Fitting a nanobody to a Ralstonia aldehyde dehydrogenase

A protein surface made of short strands and loops poses an awkward chemical problem. Its exposed backbone needs hydrogen-bond partners, its small nonpolar patches need cover, and acidic and basic side chains lie close enough that a charge suited to one may repel another. Such is the site considered here, on a Ralstonia aldehyde dehydrogenase whose sequence may represent just one domain.

Target: MKILLLDPPLIAPKVVWLASIGQVRLGAHLHGEWCIGVGERNTVLSKPEDMMPLLPLLEMDRVRFYGHLYKVAQDRAELAGIVQSFPEALLLRVSFESSVSDYWPMKAIDWIKAAGKVTPDVRGSLSTMLNKSWVPQRLRQRVEMLVKNSE

The starting binder is a nanobody (VHH): DVQLVESGGGLVQPGGSLRLSCAASGRTFSTYIMGWFRQAPGKAREFVVAIYRSGGTYDAVSLEGRFTISRDNAKNTVYLQINSLRPEDTAVYYCASSREFDDDGAIDAEYVDYWGQGTLVTVSS

Modelled complex:
């Protein structure tokens, strides 16, 4: 299921909806809380598991996603800080912590390469993933290169 | 599991003030929105205020700003300051934690993840 960037964003009383994947919406509460919405229910994005519905975002070019966020923030002053607070680390962590194949981890590595850095908590998730027996050599090599280039 | 323990309820005269406390376990504040509900005799439990992980707050409009939520992260404690107390504020007050909220920012009692035991506030002359 593909992610759709909402341009213009969908404005609710206290939430700005920025993207959707089927019935799931990704948005920011105007007090600075990132969330997903399904129907009339919104859930804070506070743990890696919360990001499971958003894994398809990793199939999008990171530059395109953040370009959308920057554009919205330029047009709406109340969202000026929104780009800095997107919980990208949680998205990356869930791809490494919850996967049983290399599909999402490979996409997440491409996002990390585009970002040009590996945060400590994401590095921890990478290390934990490499201990799992399902991990193919191709993925191990990609992670090793990623870690060396961040030193 | 989350543990929530309220304290500070009691008998107060109309026009007085009261501060309720809710001691929360561990890393509750990093995961949950915290809030207060109340239940008057014979009525449904109703939303009072919430505080978000970011520190932003939302209170029910009908309470006219008399209820203020705050927290002390070092003590893992959420507070409810109640000012200008009225007899209709008499209720059992409950601390709650939730990962869900509606578009207005309120917590729905049906979707609360954890409740405290409640503390009784009585406003009487």
């Amino acid at each position: 299921m593909k992610i759709l960037l909402l341009d213009p964003p969908l404005i609710a009383p206290k939430v700005v909806w920025l993207a959707s994947i089927g019935q799931v919406r990704l948005g920011a509460h105007l007090h600075g809380e990132w969330c997903i919405g399904v129907g009339e229910r919104n859930t804070v994005l506070s743990k890696p598991e919360d990001m499971m519905p958003l894994l398809p975002l990793l199939e999008m070019d990171r530059v395109r996603f953040y370009g959308h966020l920057y554009k919205v923030a330029q047009d709406r002053a109340e969202l000026a800080g929104i780009v800095q607070s997107f919980p990208e680390a949680l998205l990356l962590r869930v791809s490494f912590e919850s996967s049983v194949s290399d599909y999402w981890p490979m996409k997440a590595i491409d996002w990390i390469k585009a970002a040009g850095k590996v945060t400590p908590d994401v590095r921890g998730s990478l290390s934990t993933m490499l201990n799992k027996s399902w991990v193919p050599q191709r993925l191990r090599q990609r992670v090793e290169m990623l870690v060396k280039n961040s030193e | 599991d989350v543990q929530l323990v309220e304290s500070g309820g009691g008998l107060v005269q109309p026009g007085g003030s009261l501060r309720l406390s809710c001691a929360a376990s561990g890393r509750t504040f990093s995961t949950y929105i915290m809030g207060w509900f109340r239940q008057a005799p014979g009525k449904a439990r109703e939303f009072v205020v919430a505080i978000y992980r970011s520190g932003g707050t939302y209170d029910a409009v009908s309470l006219e700003g008399r209820f203020t939520i705050s927290r002390d992260n070092a003590k893992n404690t959420v507070y409810l300051q109640i000012n200008s107390l009225r007899p209709e504020d008499t209720a059992v007050y409950y601390c709650a934690s939730s990962r869900e909220f509606d578009d207005d920012g309120a917590i729905d009692a049906e979707y609360v993840d954890y409740w405290g035991q409640g503390t009784l506030v009585t406003v009487s002359s």

All structures and binding outcomes here come from computer prediction, and none is measured. Residues are numbered sequentially along each chain, without an antibody numbering scheme. Each step changes the parent, the best binder so far, within its binding loops, CDR1, CDR2 and CDR3.

Problem, step 1: Determine whether the p.Tyr52Phe variant is predicted to retain, exceed or fall short of the starting design's binding.

Solution: It exceeds it and becomes the parent. Tyr52 in CDR2 only grazes the target's Glu33, whereas phenylalanine rests against the target's His29, Glu33 and Val44. Dropping the hydroxyl probably lets the ring settle closer without burying a polar group.

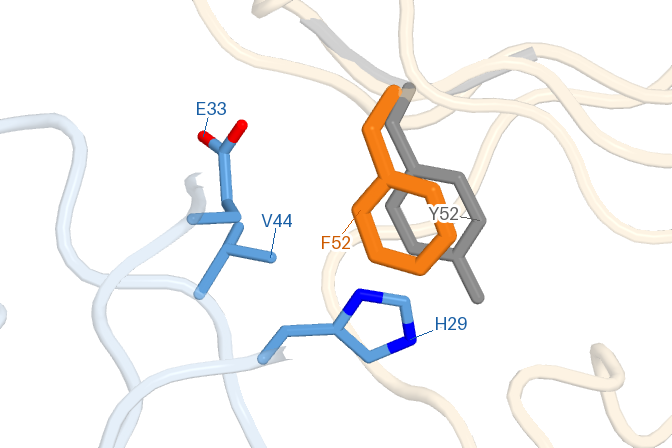
The change p.Tyr52Phe beside target His29, Glu33 and Val44, with the old side chain gray, the new one orange and target residues blue. Only one of the repeated predictions is pictured each time, with dashes for its possible hydrogen bonds; a bond that most other predictions lack is treated as absent in the text.

Problem, step 2: Is predicted binding tighter or looser after p.Asp103Asn?

Solution: Neither, really, so the parent stays. Both side chains at this CDR3 position hydrogen-bond to the target's Asn42, suggesting that the bond needs no charge. Contact with target Ala12 and a backbone bond to target Lys14 disappear at no evident cost.

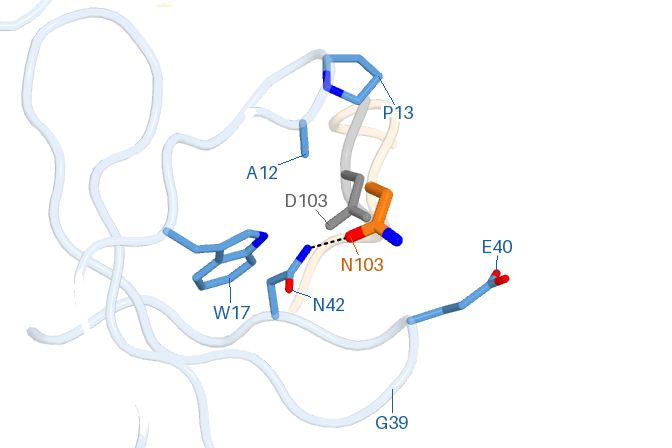
The change p.Asp103Asn with target residues including Ala12, Pro13 and Asn42.

Problem, step 3: Does p.Phe101Trp compromise predicted binding relative to the parent?

Solution: Yes, severely, and it is discarded. Phe101 in CDR3 nestles among the target's Val15, His29, Cys35, Asn42 and Val44, while its backbone pairs with that of Asn42. With tryptophan, no reliable bound arrangement emerges. The double ring may be a poor fit for this niche.

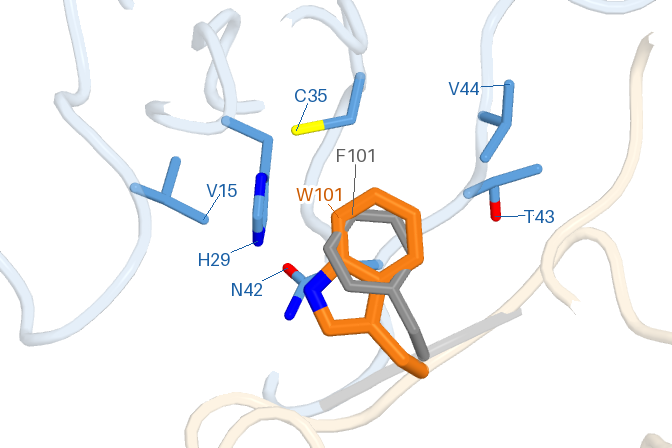
The change p.Phe101Trp among target Val15, His29, Cys35, Asn42, Thr43 and Val44.

Problem, step 4: Does p.Asp104Tyr weaken the modelled interaction between binder and target?

Solution: No, the interaction tightens, and the change is kept. Asp104 in CDR3 merely brushes the target's Pro13 and Lys14. Tyrosine lies against that proline, and its backbone hydrogen-bonds to target His29. Aromatic rings often pair well with proline, a plausible source of the gain.

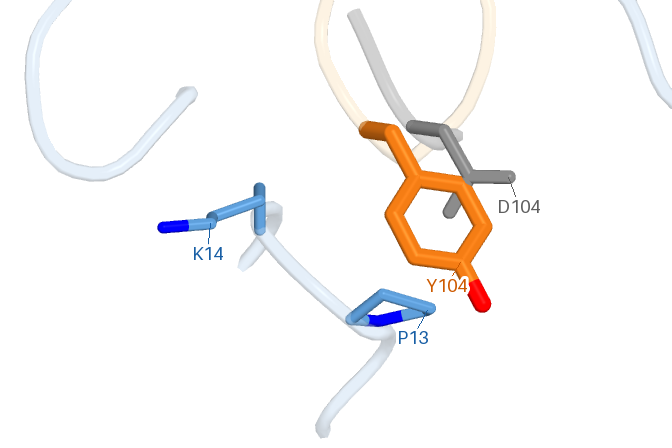
The change p.Asp104Tyr beside target Pro13 and Lys14.

Problem, step 5: Is p.Asp103Asn + p.Tyr111Trp expected to make the binder stickier to the target?

Solution: Yes, stickier, and both CDR3 changes carry forward. Asn103 preserves the aspartate's contacts with target Ala12, Pro13, Lys14 and Asn42. Trp111 covers target Arg41 as tyrosine does, and the binder's Glu100 gains packing against target Arg41 and Asn42. A broader ring may suit arginine's flat, charged end. Asn103 alone is neutral in step 2, which points toward the tryptophan, but that test uses a different parent and Trp111 is never tried alone.

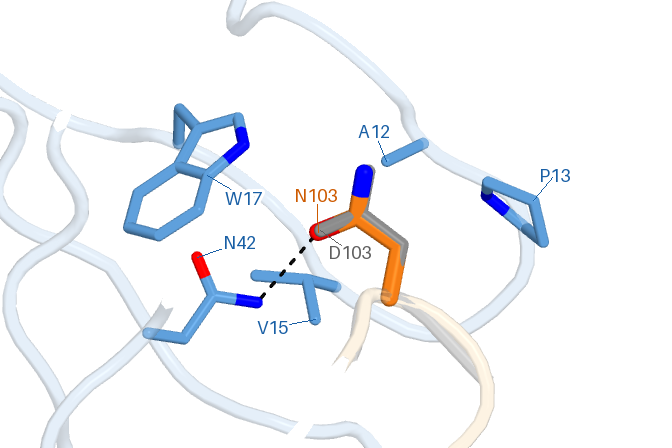
The change p.Asp103Asn near target Ala12, Pro13, Val15, Trp17 and Asn42.

Problem, step 6: Does p.Ile33Phe strengthen predicted binding to the target?

Solution: No, binding gets much weaker, and isoleucine stays. Both residues at this CDR1 position touch the target's Val44. With phenylalanine, however, the binder's Thr31 and Arg53 lose their contacts with target Ser46, despite new contacts from CDR2 elsewhere. The bulkier ring may push neighboring loops out of place.

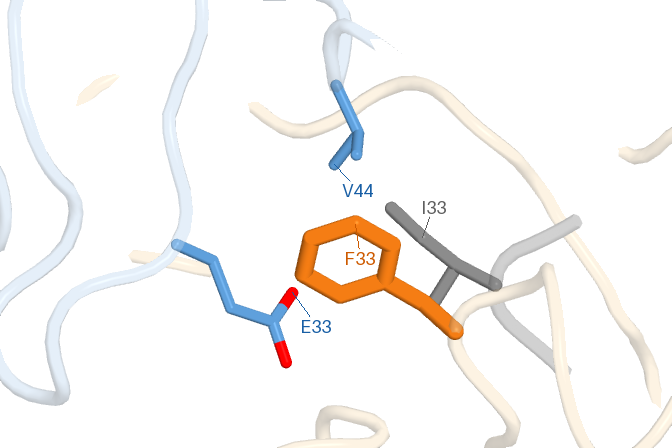
The change p.Ile33Phe beside target Glu33 and Val44.

Problem, step 7: Determine whether p.Asp102Ser + p.Tyr104Phe retains, exceeds or falls short of the parent's computed binding.

Solution: It falls short, and neither CDR3 change is kept. Ser102 gains a backbone hydrogen bond to the target's Asn42, which aspartate only skims. Phe104 still meets target Pro13 but loses the backbone bond to target His29, and the binder's Phe101 also slips off that histidine. The loop may be shifting, though neither change can be blamed individually.

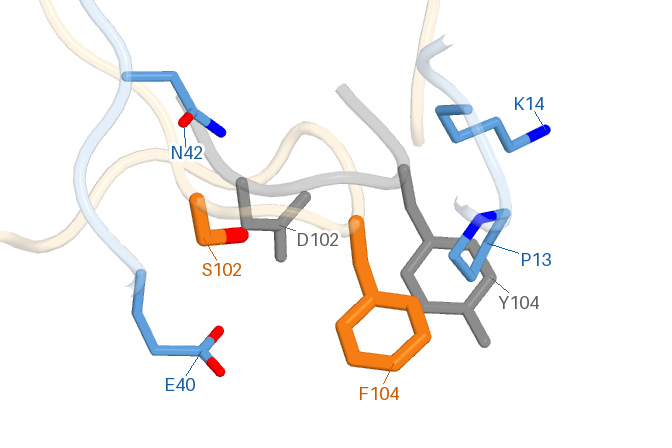
The changes p.Asp102Ser + p.Tyr104Phe with target Pro13, Lys14, Glu40 and Asn42.

Problem, step 8: Tighter or looser modelled binding after p.Thr31Val?

Solution: Neither, and the parent is unchanged. Thr31 in CDR1 hydrogen-bonds to the target's Ser46 through its backbone. Valine keeps that bond and adds some packing against the serine, so the threonine hydroxyl appears dispensable.

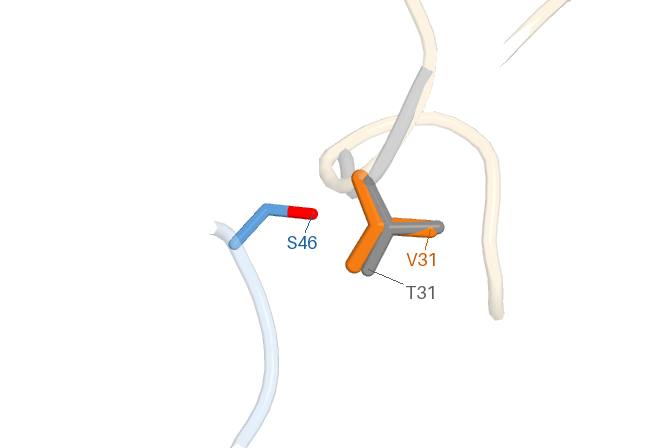
The change p.Thr31Val beside target Ser46.

Problem, step 9: Is p.Ile33Ala + p.Phe101Leu predicted to compromise binding?

Solution: Yes, badly, and the pair is dropped. In the parent, Ile33 of CDR1 and Phe101 of CDR3 both press on the target's Val44, with Phe101 also reaching target His29, Cys35 and Asn42. The variant yields no dependable complex. Shrinking both side chains may leave this patch underfilled, but their separate effects are unknown.

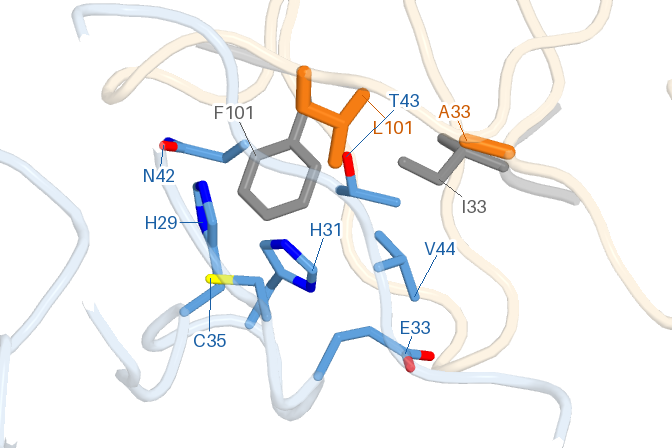
The changes p.Ile33Ala + p.Phe101Leu with target residues including His29, Cys35, Asn42 and Val44.

Problem, step 10: Does p.Ser54Tyr weaken the computed interaction?

Solution: Yes, it weakens it, so serine remains. Ser54 in CDR2 hydrogen-bonds to the backbone of the target's Gly32. Tyrosine trades that bond for packing against target Glu33, while the binder's Phe52 loses touch with the glycine. A small polar side chain seems better suited to approaching this backbone.

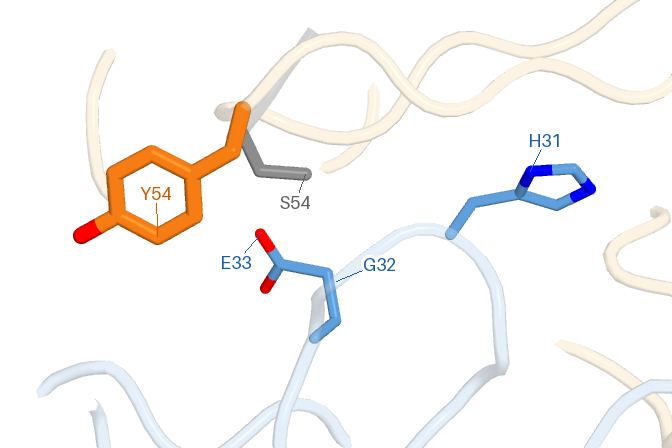
The change p.Ser54Tyr beside target His31, Gly32 and Glu33.

Problem, step 11: Does p.Thr31Ala + p.Arg53Val make the binder stickier in the model?

Solution: No, about equally sticky, and the parent stands. Ala31 in CDR1 keeps the backbone bond to the target's Ser46. Val53 in CDR2 gives up arginine's salt bridge with target Glu33, yet keeps a backbone bond to it and still touches target Ser46. The salt bridge may be worth little, or a new hydrogen bond from the binder's Ser54 to that glutamate may compensate.

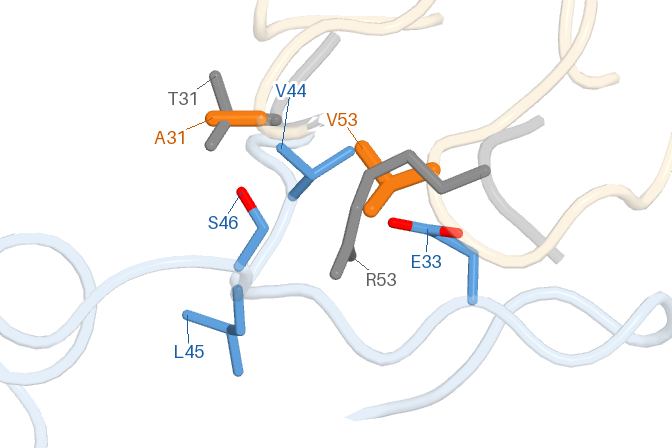
The changes p.Thr31Ala + p.Arg53Val with target Glu33, Val44, Leu45 and Ser46.

Problem, step 12: Does p.Phe101Trp strengthen predicted binding when made on the current parent?

Solution: No, binding gets far weaker, and phenylalanine stays. This time tryptophan does find a place, touching the same target residues as phenylalanine plus Thr43. However, the binder's Phe52 and Ser54 let go of target Gly32, and Asn103 forms new bonds to target Gly39 and Glu40. Accommodating the larger ring may distort the surrounding fit, although the contacts alone hardly explain so large a loss.

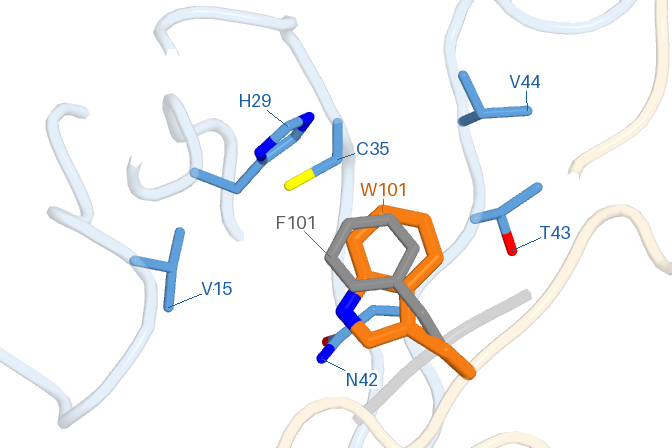
The change p.Phe101Trp with target Val15, His29, Cys35, Asn42, Thr43 and Val44.

Problem, step 13: Determine whether p.Tyr58Glu is predicted to retain, exceed or fall short of the parent's binding.

Solution: It exceeds it, giving a new parent. Tyr58 in CDR2 has no consistent partner on the target. Glutamate forms a salt bridge with target Lys14 and a hydrogen bond with target His29, packing against both. These complementary interactions apparently outweigh the loss of the backbone bond from the binder's Tyr104 to that histidine.

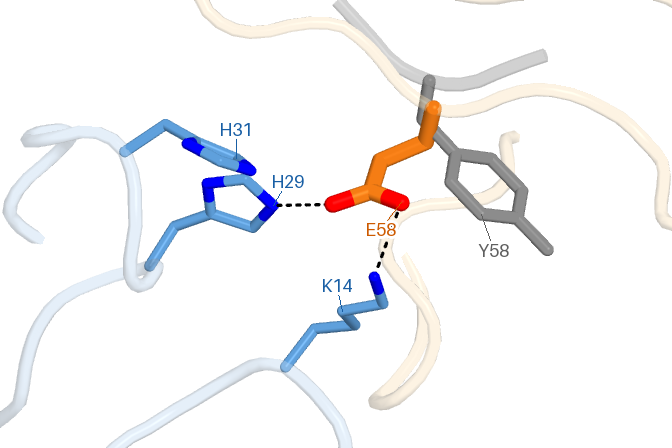
The change p.Tyr58Glu beside target Lys14, His29 and His31.

Problem, step 14: On this parent, is binding expected to be tighter or looser after p.Thr31Val?

Solution: Neither, really, and threonine stays. The two similarly shaped side chains both lean on the target's Ser46, and the backbone bond to it persists. Exchanging a hydroxyl for a methyl group seems immaterial here.

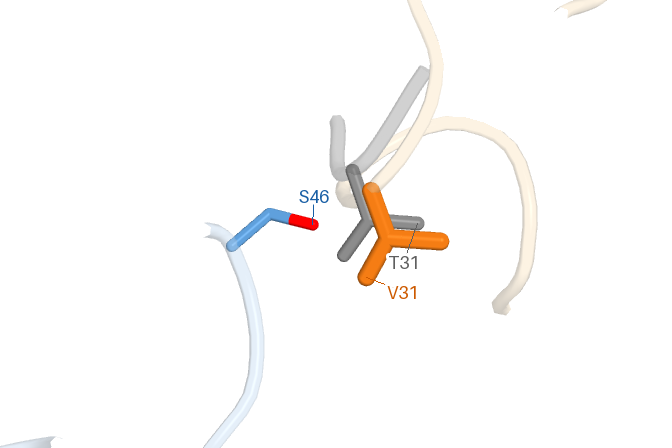
The change p.Thr31Val next to target Ser46.

Problem, step 15: Does p.Arg99Trp compromise modelled binding relative to the parent?

Solution: Yes, it compromises it and is set aside. Arg99 in CDR3 forms a salt bridge with the target's Asp50 and side-chain hydrogen bonds to target Ser46 and the Val44 backbone. Tryptophan loses these, keeping only the backbone pairing with target Val44 and packing against it and target Lys47. Arginine's polar network seems worth more than relief from the like charge of that lysine.

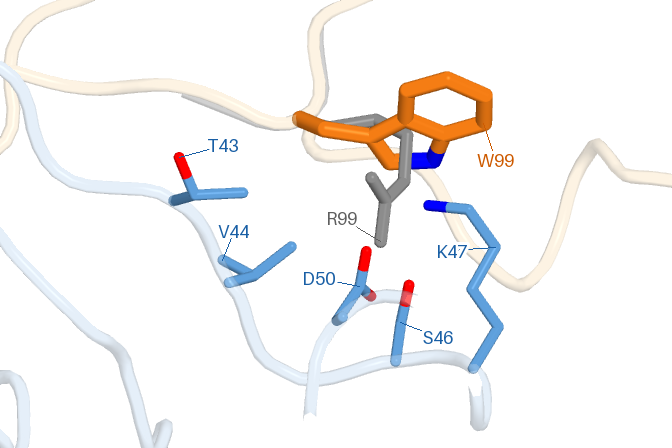
The change p.Arg99Trp among target Thr43, Val44, Ser46, Lys47 and Asp50.

Problem, step 16: Is p.Gly56Glu + p.Gly105Pro predicted to weaken the interaction?

Solution: Yes, drastically, and both glycines remain. Gly56 in CDR2 lies just within reach of the target's His31, and Gly105 in CDR3 brushes target Lys14 and His29. The variant has no trustworthy docked structure. Glycine permits close approaches and backbone angles that other residues resist, so either replacement could disrupt its loop.

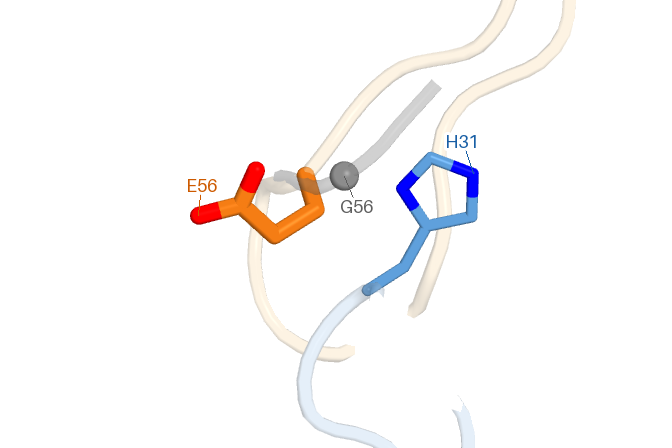
The change p.Gly56Glu beside target His31.

Problem, step 17: Is p.Thr31Ile expected to make the binder stickier?

Solution: No, about equally sticky, so it is not adopted. Isoleucine repeats threonine's packing and backbone bond with the target's Ser46. As with valine and alanine, the useful part of this CDR1 residue seems to be its backbone.

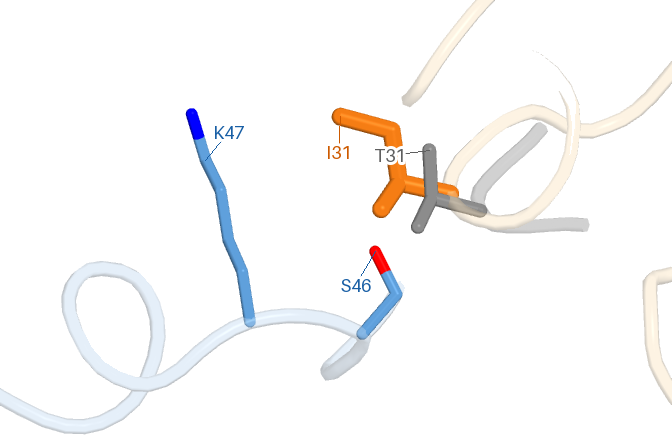
The change p.Thr31Ile beside target Ser46 and Lys47.

Problem, step 18: Does p.Glu58Lys strengthen computed binding to the target?

Solution: No, binding gets much weaker, and glutamate stays. Lysine at this CDR2 position loses the salt bridge to the target's Lys14 and the hydrogen bond to target His29, and finds no lasting contact. The binder's Phe101 also leaves that histidine. Repulsion between the two lysines is a likely contributor.

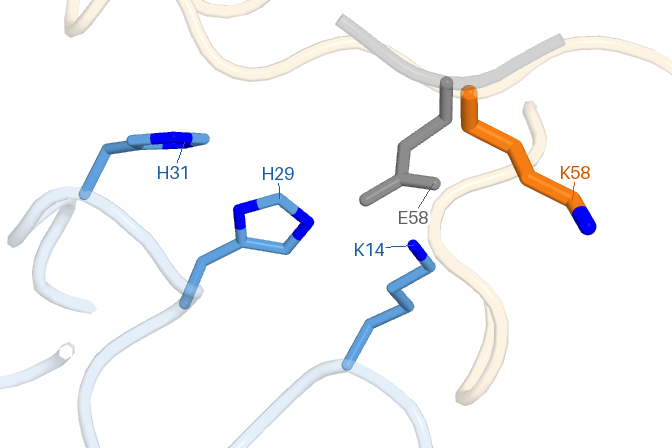
The change p.Glu58Lys beside target Lys14, His29 and His31.

The best design overall comes from step 13 and carries p.Tyr52Phe + p.Tyr58Glu + p.Asp103Asn + p.Asp104Tyr + p.Tyr111Trp. It is predicted to bind far better than the start, with a confidently modelled interface.

Final sequence: DVQLVESGGGLVQPGGSLRLSCAASGRTFSTYIMGWFRQAPGKAREFVVAIFRSGGTEDAVSLEGRFTISRDNAKNTVYLQINSLRPEDTAVYYCASSREFDNYGAIDAEWVDYWGQGTLVTVSS

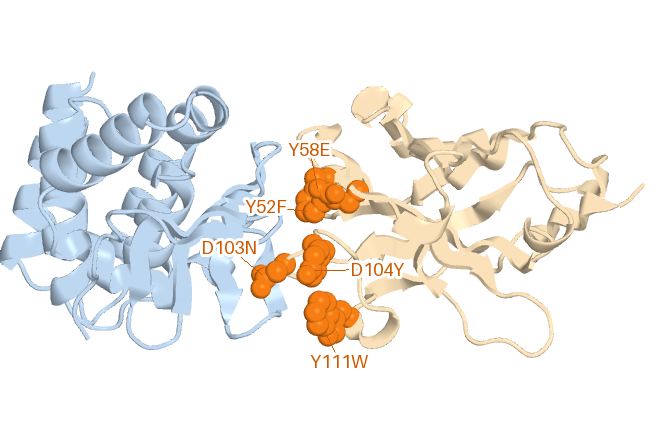
The whole final complex, with the target pale blue, the binder pale orange and side chains that differ from the start as orange spheres.

For this target, the predictions favor a closely fitted nonpolar center. The binder's Phe101 sits among target His29, Cys35, Asn42 and Val44, supported by Ile33 on target Val44 and Phe52 against target His29 and Glu33. Around it, the binder's Arg99, Phe101 and Asn103 pair their backbones with target Val44, Asn42 and Lys14, respectively.

At the edges, the predictions favor an acid at binder position 58 for target Lys14 and His29, and arginine at 99 for target Asp50 and Ser46. They also favor tyrosine at 104 against target Pro13, a small polar residue at 54 and, more tentatively, tryptophan at 111 over target Arg41, which also forms a salt bridge with the binder's Glu100. Binder position 31 tolerates several side chains, 103 accepts aspartate or asparagine, and 53 accepts valine, at least alongside Ala31.

The predictions argue against larger aromatic replacements at binder positions 33, 54 and 101, tryptophan at 99 and lysine at 58. They also disfavor shrinking 33 and 101 together, combining Ser102 with Phe104, and replacing Gly56 and Gly105 together with glutamate and proline.